Fitting an antibody Fv to a YolD-like family protein

The binder covers a largely helical surface of a YolD-like family protein, along with neighbouring strand and loop residues. This surface mixes nonpolar side chains with charged glutamates and arginines.

Target sequence: MIGLPTLSKKHAAQRPTRDEFELEELGNQLFEAREEGAEIFLTVWGMDEQVRGRISNMDPRTRLVHVECDGDTLKVPYLDIMNVESPRD

Starting Fv: VH: EVQLVQSGAEVKKPGSSVKVSCKASGGTKLFIYISWVRQAPGQGLEWMGVIDTDSGDTNYAQKFQGRVTITADESTSTAYMELSSLRSEDTAVYYCARFFVYVPTRPYWGQGTLVTVSS VL: NFMLTQPHSVSESPGKTVTISCTRSSGSIDDDGVQWYQQRPGSAPTTVIYETKYRSSGVPDRFSGSIDSSSNSASLTISGLKTEDEADYYCQSVDDSLSALVFGGGTKLTVL

The two are predicted to dock like this:
Amino acid sequence: MIGLPTLSKKHAAQRPTRDEFELEELGNQLFEAREEGAEIFLTVWGMDEQVRGRISNMDPRTRLVHVECDGDTLKVPYLDIMNVESPRD
Amino acid sequence: EVQLVQSGAEVKKPGSSVKVSCKASGGTKLFIYISWVRQAPGQGLEWMGVIDTDSGDTNYAQKFQGRVTITADESTSTAYMELSSLRSEDTAVYYCARFFVYVPTRPYWGQGTLVTVSS
Amino acid sequence: NFMLTQPHSVSESPGKTVTISCTRSSGSIDDDGVQWYQQRPGSAPTTVIYETKYRSSGVPDRFSGSIDSSSNSASLTISGLKTEDEADYYCQSVDDSLSALVFGGGTKLTVL
């Protein structure tokens, strides 16, 4: 099972459906961000605020993306990442 | 979509080596496991080994340990499987199979490469 | 280090339903997704079901996959059998400790 929802959203914790193309493209976006050492904003299913930081590791065994946020490491399930954005300017 | 294209059929003598290529197109280039699986005539599918194309790490089935080498060239999106010290029982169709390990997506198979080992 | 056991062959008439089982010898069938592959003579395998229950694009909805935790098995069910469904079917799971694929022995489906 990929990621457990731990959310208290108003409705049931049903993640939006994405096709295989979209999930593979997410991989390309994360790869580019990791290789560039870029700061990114992640929209994460079930979180009210975006995750801001840099990708430090991507672990295929756990299917977690490790994001460094001000000296802390946040482990985000790959399937929970809804959008990846670059900071403006 | 994801597509795996393998090198052409080969006829080899016992004791020689064969190197089969598998070029991937489409999909993400990271987070991919490429497994090699063979099928002898009339037989089932037999896993030979895998490479994590991001790390370069490999793992081989015990039966092939010491005879198989799996590599990948990220710049060409191509994986290779080399099998040495060939015997007649190595006659089989060799397949590459691609897995995206982060999410439930379908594995994709190459078209297969027939390797015939005969004197 | 586990095995996946499939019946050697199954047969059924067109229009009927067949179920092909895939029993895992140790560890839980639930822990790792099960793929189902269809292979026609002379062709490469194609994925019909992945991660236990998801159909590949283009696979008819009469193909379905399921798990029975109590028997530690996965099943491929094909309803409304057609002669074109005649093929070999393989289940496959992953031994995570070895990053290794484990295949069942294959099941020959005959549509009479």
């Amino acid at each position: 099972m990929i990621g457990l929802p731990t959310l208290s959203k108003k409705h049931a914790a049903q993640r939006p459906t994405r096709d295989e193309f979209e999930l593979e493209e997410l991989g390309n976006q994360l790869f580019e961000a990791r290789e560039e050492g870029a700061e990114i904003f992640l929209t994460v299913w079930g979180m009210d605020e975006q995750v801001r930081g840099r990708i430090s590791n991507m672990d295929p065994r756990t299917r977690l993306v490790h994001v460094e946020c001000d000296g802390d490491t946040l482990k985000v399930p790959y399937l929970d990442i809804m959008n990846v954005e670059s900071p403006r300017d | 979509e994801v597509q795996l294209v393998q090198s052409g059929a080969e006829v080899k003598k016992p004791g020689s080596s064969v190197k089969v290529s598998c070029k991937a197109s489409g999909g993400t280039k990271l987070f991919i496991y490429i497994s090699w699986v063979r099928q002898a005539p009339g037989q089932g599918l037999e896993w030979m080994g895998v490479i994590d194309t991001d790390s370069g790490d490999t793992n081989y089935a015990q039966k092939f340990q010491g005879r198989v080498t799996i590599t990948a060239d990220e710049s060409t999106s191509t994986a290779y499987m080399e099998l040495s010290s060939l015997r007649s029982e190595d006659t089989a169709v060799y397949y590459c199979a691609r897995f995206f390990v982060y999410v439930p997506t379908r594995p994709y198979w190459g078209q297969g490469t027939l390797v015939t080992v005969s004197s | 280090n586990f095995m996946l056991t499939q019946p050697h062959s199954v047969s059924e008439s067109p229009g009927k339903t067949v179920t092909i089982s895939c029993t895992r010898s140790s560890g839980s069938i639930d822990d790792d997704g099960v793929q189902w592959y269809q292979q026609r003579p002379g062709s490469a395998p194609t994925t019909v079901i992945y991660e236990t229950k998801y159909r590949s694009s283009g696979v008819p909805d009469r193909f379905s996959g399921s798990i029975d935790s109590s028997s530690n098995s996965a099943s491929l069910t094909i309803s409304g059998l057609k002669t074109e469904d005649e093929a070999d079917y393989y289940c496959q799971s992953v031994d995570d400790s070895l990053s290794a694929l484990v295949f069942g022995g294959g099941t020959k489906l005959t549509v009479l």

All structures here are computed, and each change is judged from a modelled interface rather than by measurement. Binder residues are marked HC (heavy chain) or LC (light chain), and unmarked residues belong to the target. Numbering runs sequentially along each chain.

At the start, HC CDR1 lies against target Glu24, Asn28 and Phe31, while HC CDR3 reaches from Glu20 across Leu23, Tyr78 and Leu79 to the loop around Pro60. Each round makes its substitutions in the best design so far, called the parent, and is compared with it.

1. True or false: HC Tyr33Val/Val103Glu makes the Fv a weaker binder. Prediction: true, it becomes much weaker. In the parent, HC Val103 rests against Leu23, Tyr78 and Leu79, while HC Tyr33 only grazes Pro60. The variant cannot be placed reliably on the target. A carboxylate probably suits that nonpolar patch poorly, but the effects of the two substitutions cannot be separated.

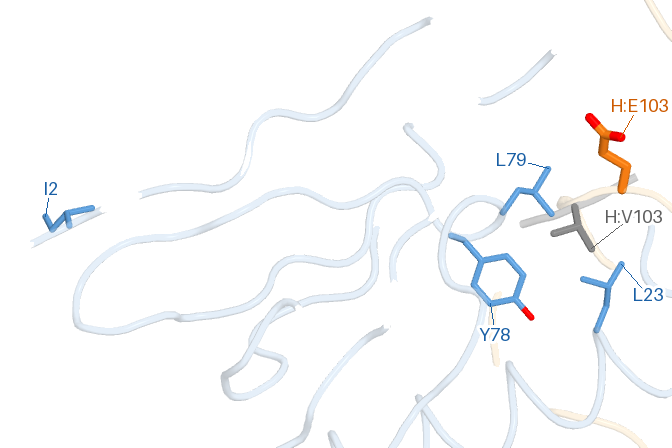
HC Val103Glu beside target Leu23, Tyr78 and Leu79, with the old side chain gray, the new one orange and target residues blue. Dashes in these pictures mark polar contacts in a single prediction; the description keeps to bonds found in a majority of the models.

2. Is HC Pro104Tyr likely to strengthen binding? Prediction: no, it probably weakens it. HC Pro104 touches Leu79, and with tyrosine there the model finds no dependable binding arrangement. Proline restricts the backbone, so it may help shape HC CDR3 in a way that a larger, more flexible residue cannot.

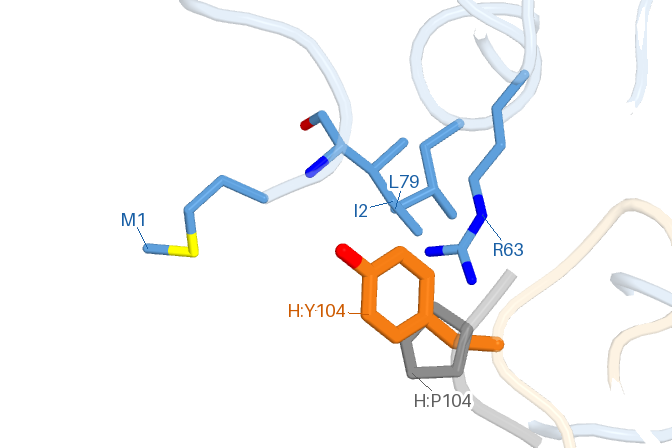
HC Pro104Tyr, laid onto the parent's pose, near target Arg63 and Leu79.

3. Does HC Tyr108Lys hurt binding? Prediction: yes, it hurts. HC Tyr108 hydrogen-bonds to Glu20 in the parent. Lysine could in principle pair with that glutamate, yet the variant's placement is uncertain. A complementary charge apparently does not make up for the ring and its hydroxyl.

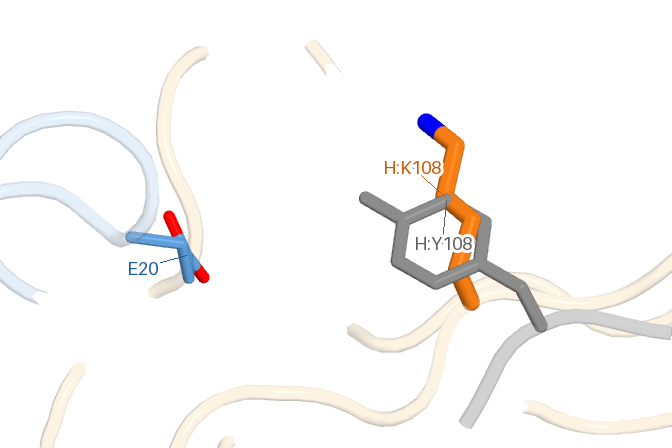
HC Tyr108Lys with target Glu20.

4. True or false: HC Leu30Trp weakens the Fv's hold on the target. Prediction: false, it becomes much stronger. HC Leu30 contacts target Phe31, whereas tryptophan reaches both that ring and Asn28. The broad indole probably covers this helical face more fully. The gain comes even though HC Arg106 loses its salt bridge and backbone hydrogen bond to Glu20. This variant becomes the parent.

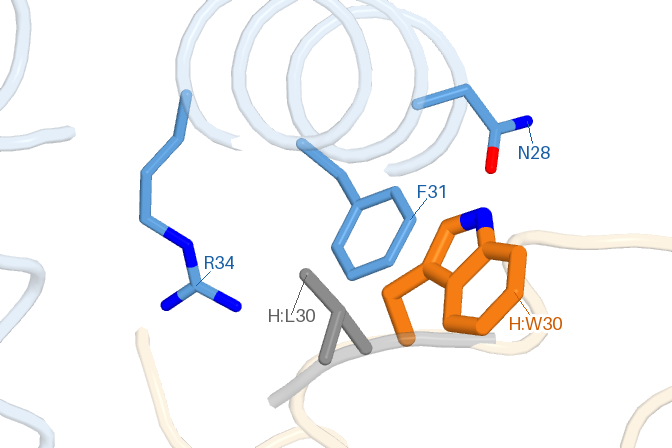
HC Leu30Trp with target Asn28, Phe31 and Arg34.

5. Is HC Tyr33Leu likely to tighten binding? Prediction: no, it probably weakens it greatly. HC Tyr33 only brushes Pro60, and leucine makes no consistent contact at all. Elsewhere, the salt bridge from HC Asp54 to Arg34 disappears. So little direct contact hardly explains the loss, and the tyrosine may instead support the surrounding binder loops.

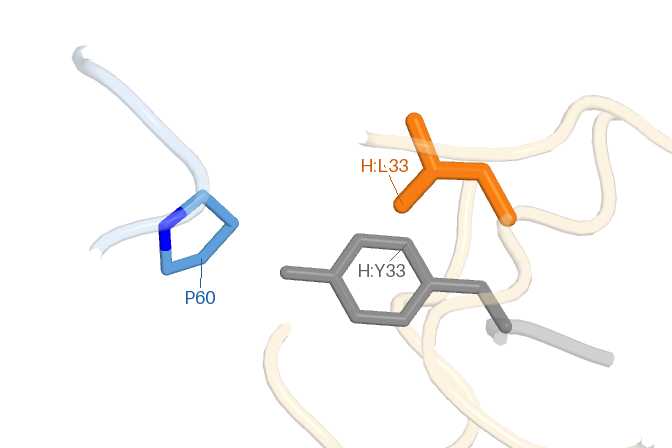
HC Tyr33Leu near target Pro60.

6. Does HC Arg98Tyr harm binding? Prediction: yes, severely. HC Arg98 forms a salt bridge with Glu24, and the variant has no well-defined position on the target. A neutral tyrosine cannot balance the glutamate's charge, which suggests that this pair helps anchor the base of HC CDR3.

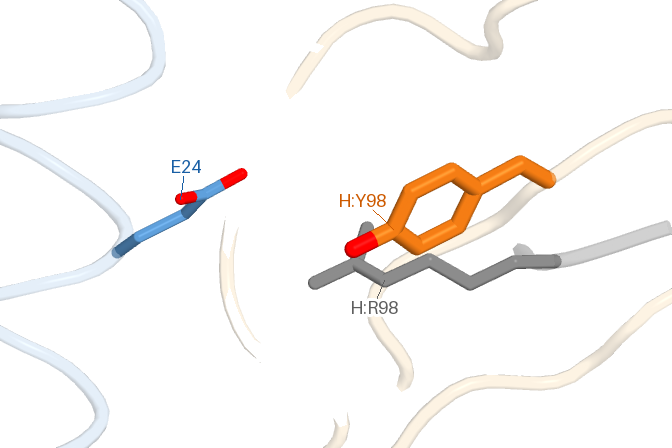
HC Arg98Tyr with target Glu24.

7. True or false: HC Tyr102Thr makes the Fv bind more weakly. Prediction: true, by a wide margin. HC Tyr102 lies against Met58, Asp59, Pro60, Arg63 and Tyr78 and hydrogen-bonds to the Met58 backbone. With threonine, no convincing complex emerges. Losing these contacts with nothing in return may be responsible, or threonine's branched shape may fit the loop poorly.

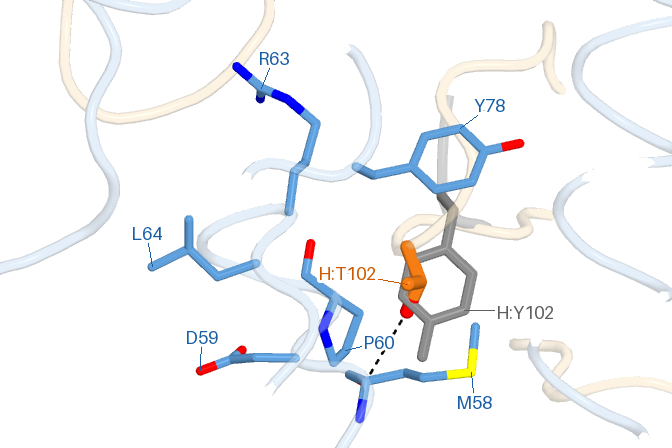
HC Tyr102Thr among target Met58, Asp59, Pro60, Arg63 and Tyr78.

8. Is HC Thr28Lys/Trp30Met likely to strengthen binding? Prediction: no, it probably weakens it sharply. HC Thr28 sits against Glu24, makes a backbone hydrogen bond with it, and also hydrogen-bonds to Asn28. HC Trp30 covers target Asn28 and Phe31. The variant, which cannot be docked with confidence, trades a compact polar group and a flat ring for flexible chains. Either exchange could be costly.

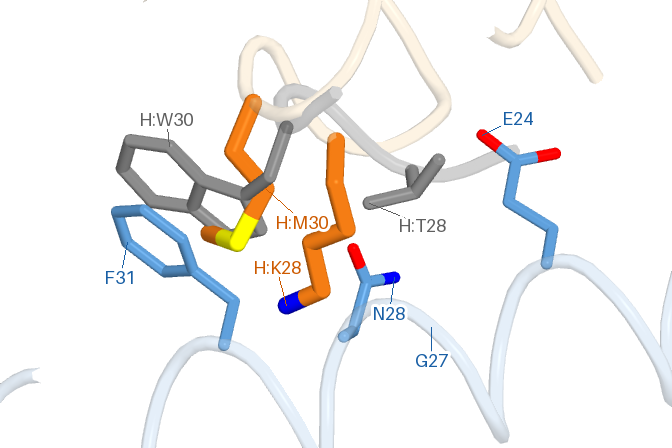
HC Thr28Lys/Trp30Met with target Glu24, Gly27, Asn28 and Phe31.

9. Does HC Thr28Gln hurt binding? Prediction: yes, badly. The threonine's close fit to Glu24 and Asn28 gives way to an uncertain arrangement of the whole complex. Glutamine can form hydrogen bonds too, but its amide lies farther from the backbone, probably too far for a position so near the target helix.

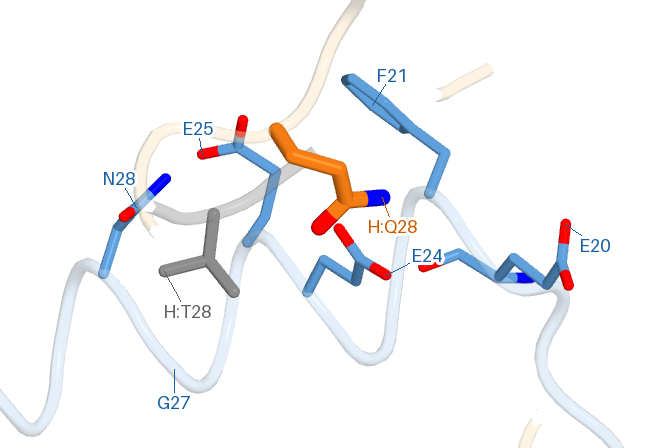
HC Thr28Gln, laid onto the parent's pose, near target Glu24, Gly27 and Asn28.

10. True or false: HC Phe31Arg makes the Fv a weaker binder. Prediction: true, it becomes far weaker. In the parent, HC Phe31 nestles against target Gly27, Phe31 and Met58. The arginine variant settles into no reliable pose. Glycine leaves room for a ring and the other two neighbours are nonpolar, so a charge here would probably shed water without finding a partner.

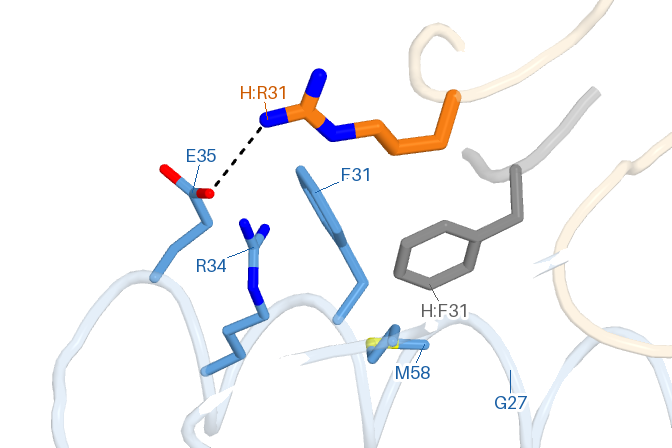
HC Phe31Arg with target Gly27, Phe31, Arg34 and Met58.

11. Is HC Thr28Phe/Val103Leu likely to improve binding? Prediction: no, it probably weakens it greatly. Phenylalanine removes the hydroxyl of HC Thr28 beside Glu24 and Asn28, while leucine adds bulk where HC Val103 meets Leu23, Tyr78 and Leu79. The resulting complex is too uncertain for its contacts to be read. Crowding is plausible at either site, but this round cannot tell them apart.

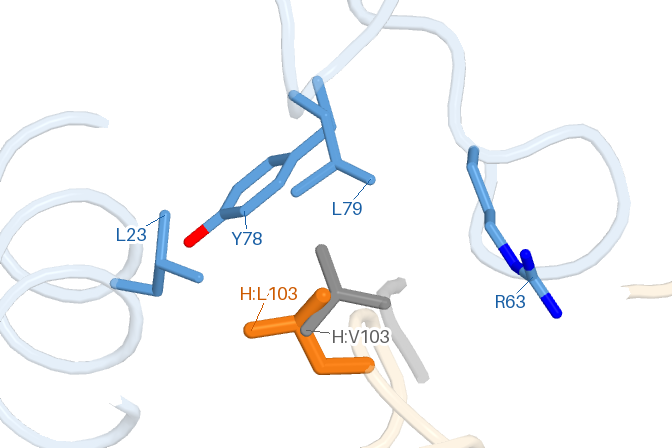
HC Val103Leu with target Leu23, Arg63, Tyr78 and Leu79.

12. Does HC Thr28Ser impair binding? Prediction: yes, it does. Serine keeps the contact with Glu24 and the hydrogen bonds to Glu24 and Asn28, and HC Arg106 even regains its salt bridge to Glu20. The contacts therefore do not explain the loss. Threonine's methyl group may help orient the hydroxyl, which would fit serine costing less than glutamine.

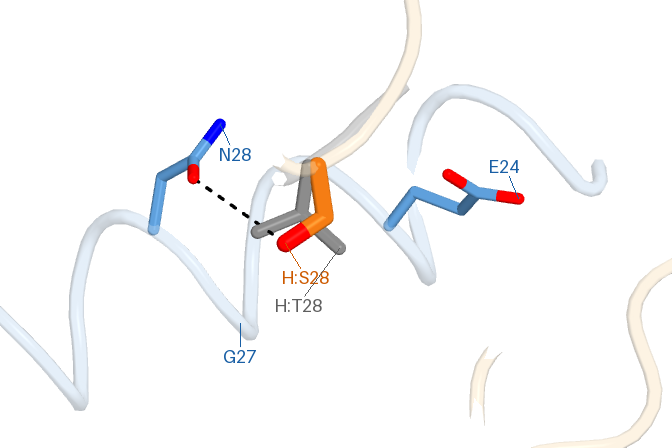
HC Thr28Ser with target Glu24, Gly27 and Asn28.

13. True or false: HC Val101Leu loosens the Fv's hold on the target. Prediction: true, binding becomes weaker. Like valine, leucine touches Pro60 and makes a backbone hydrogen bond with Arg63. HC Arg106 also recovers its salt bridge and backbone hydrogen bond to Glu20. Nothing in these contacts accounts for the decline, though valine's branching near the backbone may suit the loop better.

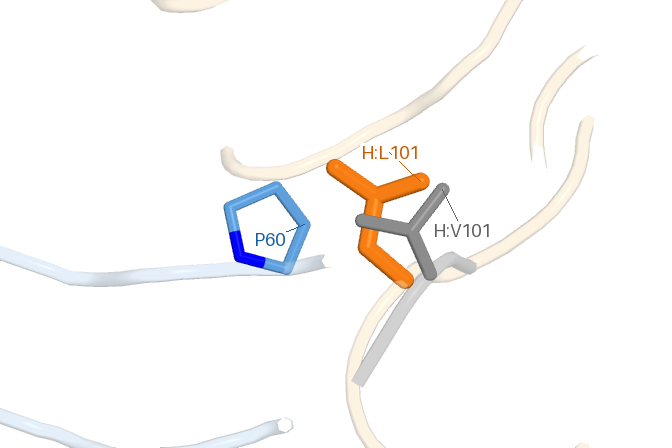
HC Val101Leu beside target Pro60.

14. Is HC Tyr102Ala/LC Asp96Trp likely to strengthen binding? Prediction: yes, likely. HC Ala102 still touches Met58 and Tyr78 but gives up the tyrosine's other contacts, including its hydrogen bond. LC Asp96 scarcely reaches Arg61, whereas LC Trp96 lies against both Pro60 and Arg61. HC CDR1 also adjusts: HC Trp30 trades Asn28 for target Leu30 and Arg34, HC Thr28 meets Gly27, and HC Phe31 leaves target Gly27 and Phe31. The new indole may take over coverage of the Pro60 loop, but neither substitution can be credited alone. Both pass into the new parent.

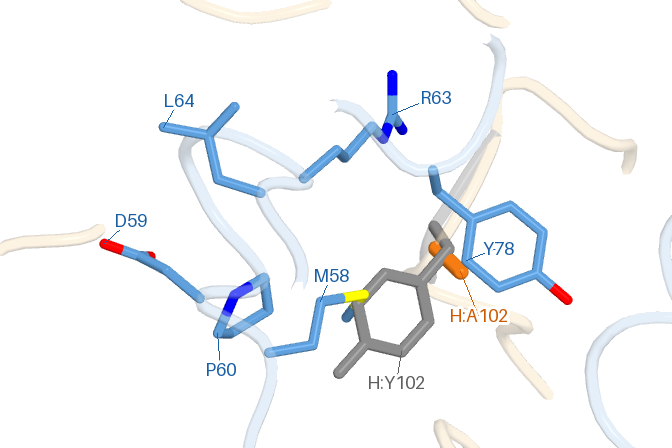
HC Tyr102Ala among target Met58, Asp59, Pro60, Arg63 and Tyr78.

15. Does HC Val103Ala hurt binding? Prediction: no, it helps greatly. Alanine keeps the contacts with Leu23 and Tyr78, releases Leu79 and adds a backbone hydrogen bond with Arg63. HC Pro104 now meets Leu79. At Glu20, HC Tyr108 lets go, while HC Arg106 gains a backbone hydrogen bond and LC Tyr50 comes into contact. The smaller side chain probably lets HC CDR3 settle closer to the target. This variant becomes the parent.

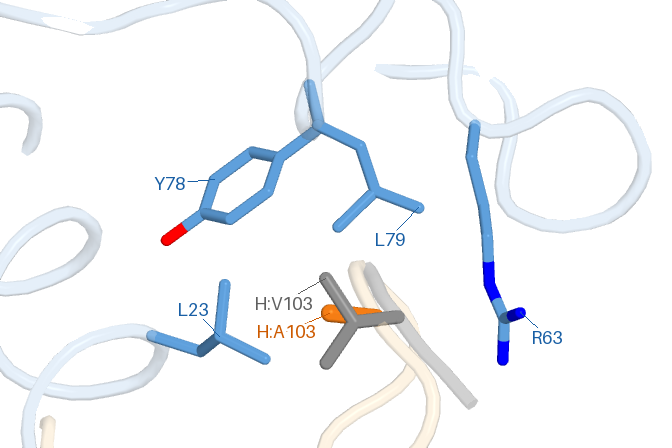
HC Val103Ala with target Leu23, Arg63, Tyr78 and Leu79.

16. True or false: HC Ala102Trp makes the Fv a weaker binder. Prediction: true, it becomes much weaker. Tryptophan keeps Met58 and Tyr78, adds Asp59, Pro60, Arg63, Leu64 and Val65, and makes a backbone hydrogen bond with Arg63. Meanwhile, HC Trp30 swaps target Leu30 and Arg34 for Asn28, HC Phe31 regains target Phe31, and HC Thr28 loses a hydrogen bond to the Asn28 backbone. With LC Trp96 already at the Pro60 loop, another large ring may disturb how the whole Fv sits.

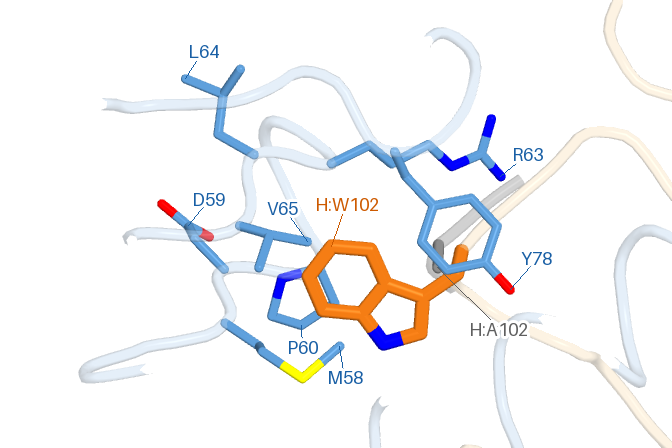
HC Ala102Trp among target Met58, Pro60, Arg63, Val65 and Tyr78.

The best design overall comes from round 15. It carries HC Leu30Trp/Tyr102Ala/Val103Ala and LC Asp96Trp, has a confidently modelled interface, and is predicted to bind far better than the starting Fv.

Final Fv: VH: EVQLVQSGAEVKKPGSSVKVSCKASGGTKWFIYISWVRQAPGQGLEWMGVIDTDSGDTNYAQKFQGRVTITADESTSTAYMELSSLRSEDTAVYYCARFFVAAPTRPYWGQGTLVTVSS VL: NFMLTQPHSVSESPGKTVTISCTRSSGSIDDDGVQWYQQRPGSAPTTVIYETKYRSSGVPDRFSGSIDSSSNSASLTISGLKTEDEADYYCQSVDWSLSALVFGGGTKLTVL

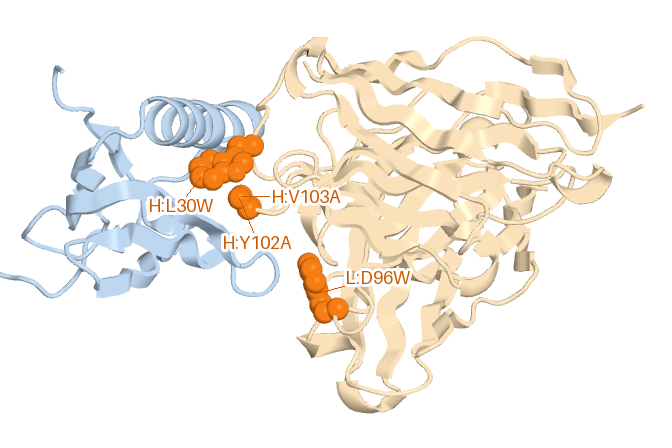
The final complex, with the target pale blue, the binder pale orange and the side chains that differ from the start as orange spheres.

Along the target helix, the predictions favor a compact hydrogen-bonding residue, HC Thr28, against Glu24 and Asn28. They also favor aromatic rings nearby, with HC Trp30 over target Leu30, Phe31, Arg34 and Ile55, and HC Phe31 against Met58 and Tyr78. The preferred design pairs HC Arg98 with Glu24, and keeps the untested salt bridges from HC Asp54 to Arg34 and from LC Glu51 to Arg63.

In HC CDR3, the predictions favor compact nonpolar side chains after HC Phe100: HC Val101 at Pro60, HC Ala103 at Leu23 and Tyr78, and HC Pro104 at Leu79. HC Ala102 is supported only together with LC Trp96, which covers Pro60 and Arg61. HC Tyr33 and HC Tyr108 each fare better than their replacements.

The predictions argue against lengthening or trimming HC Thr28, putting a positive charge in place of HC Phe31, removing the charge of HC Arg98, and placing a bulky ring at HC position 102 once LC Trp96 is present. Extra contacts alone do not signal stronger predicted binding, and bulk appears to help only where the surface has room for it.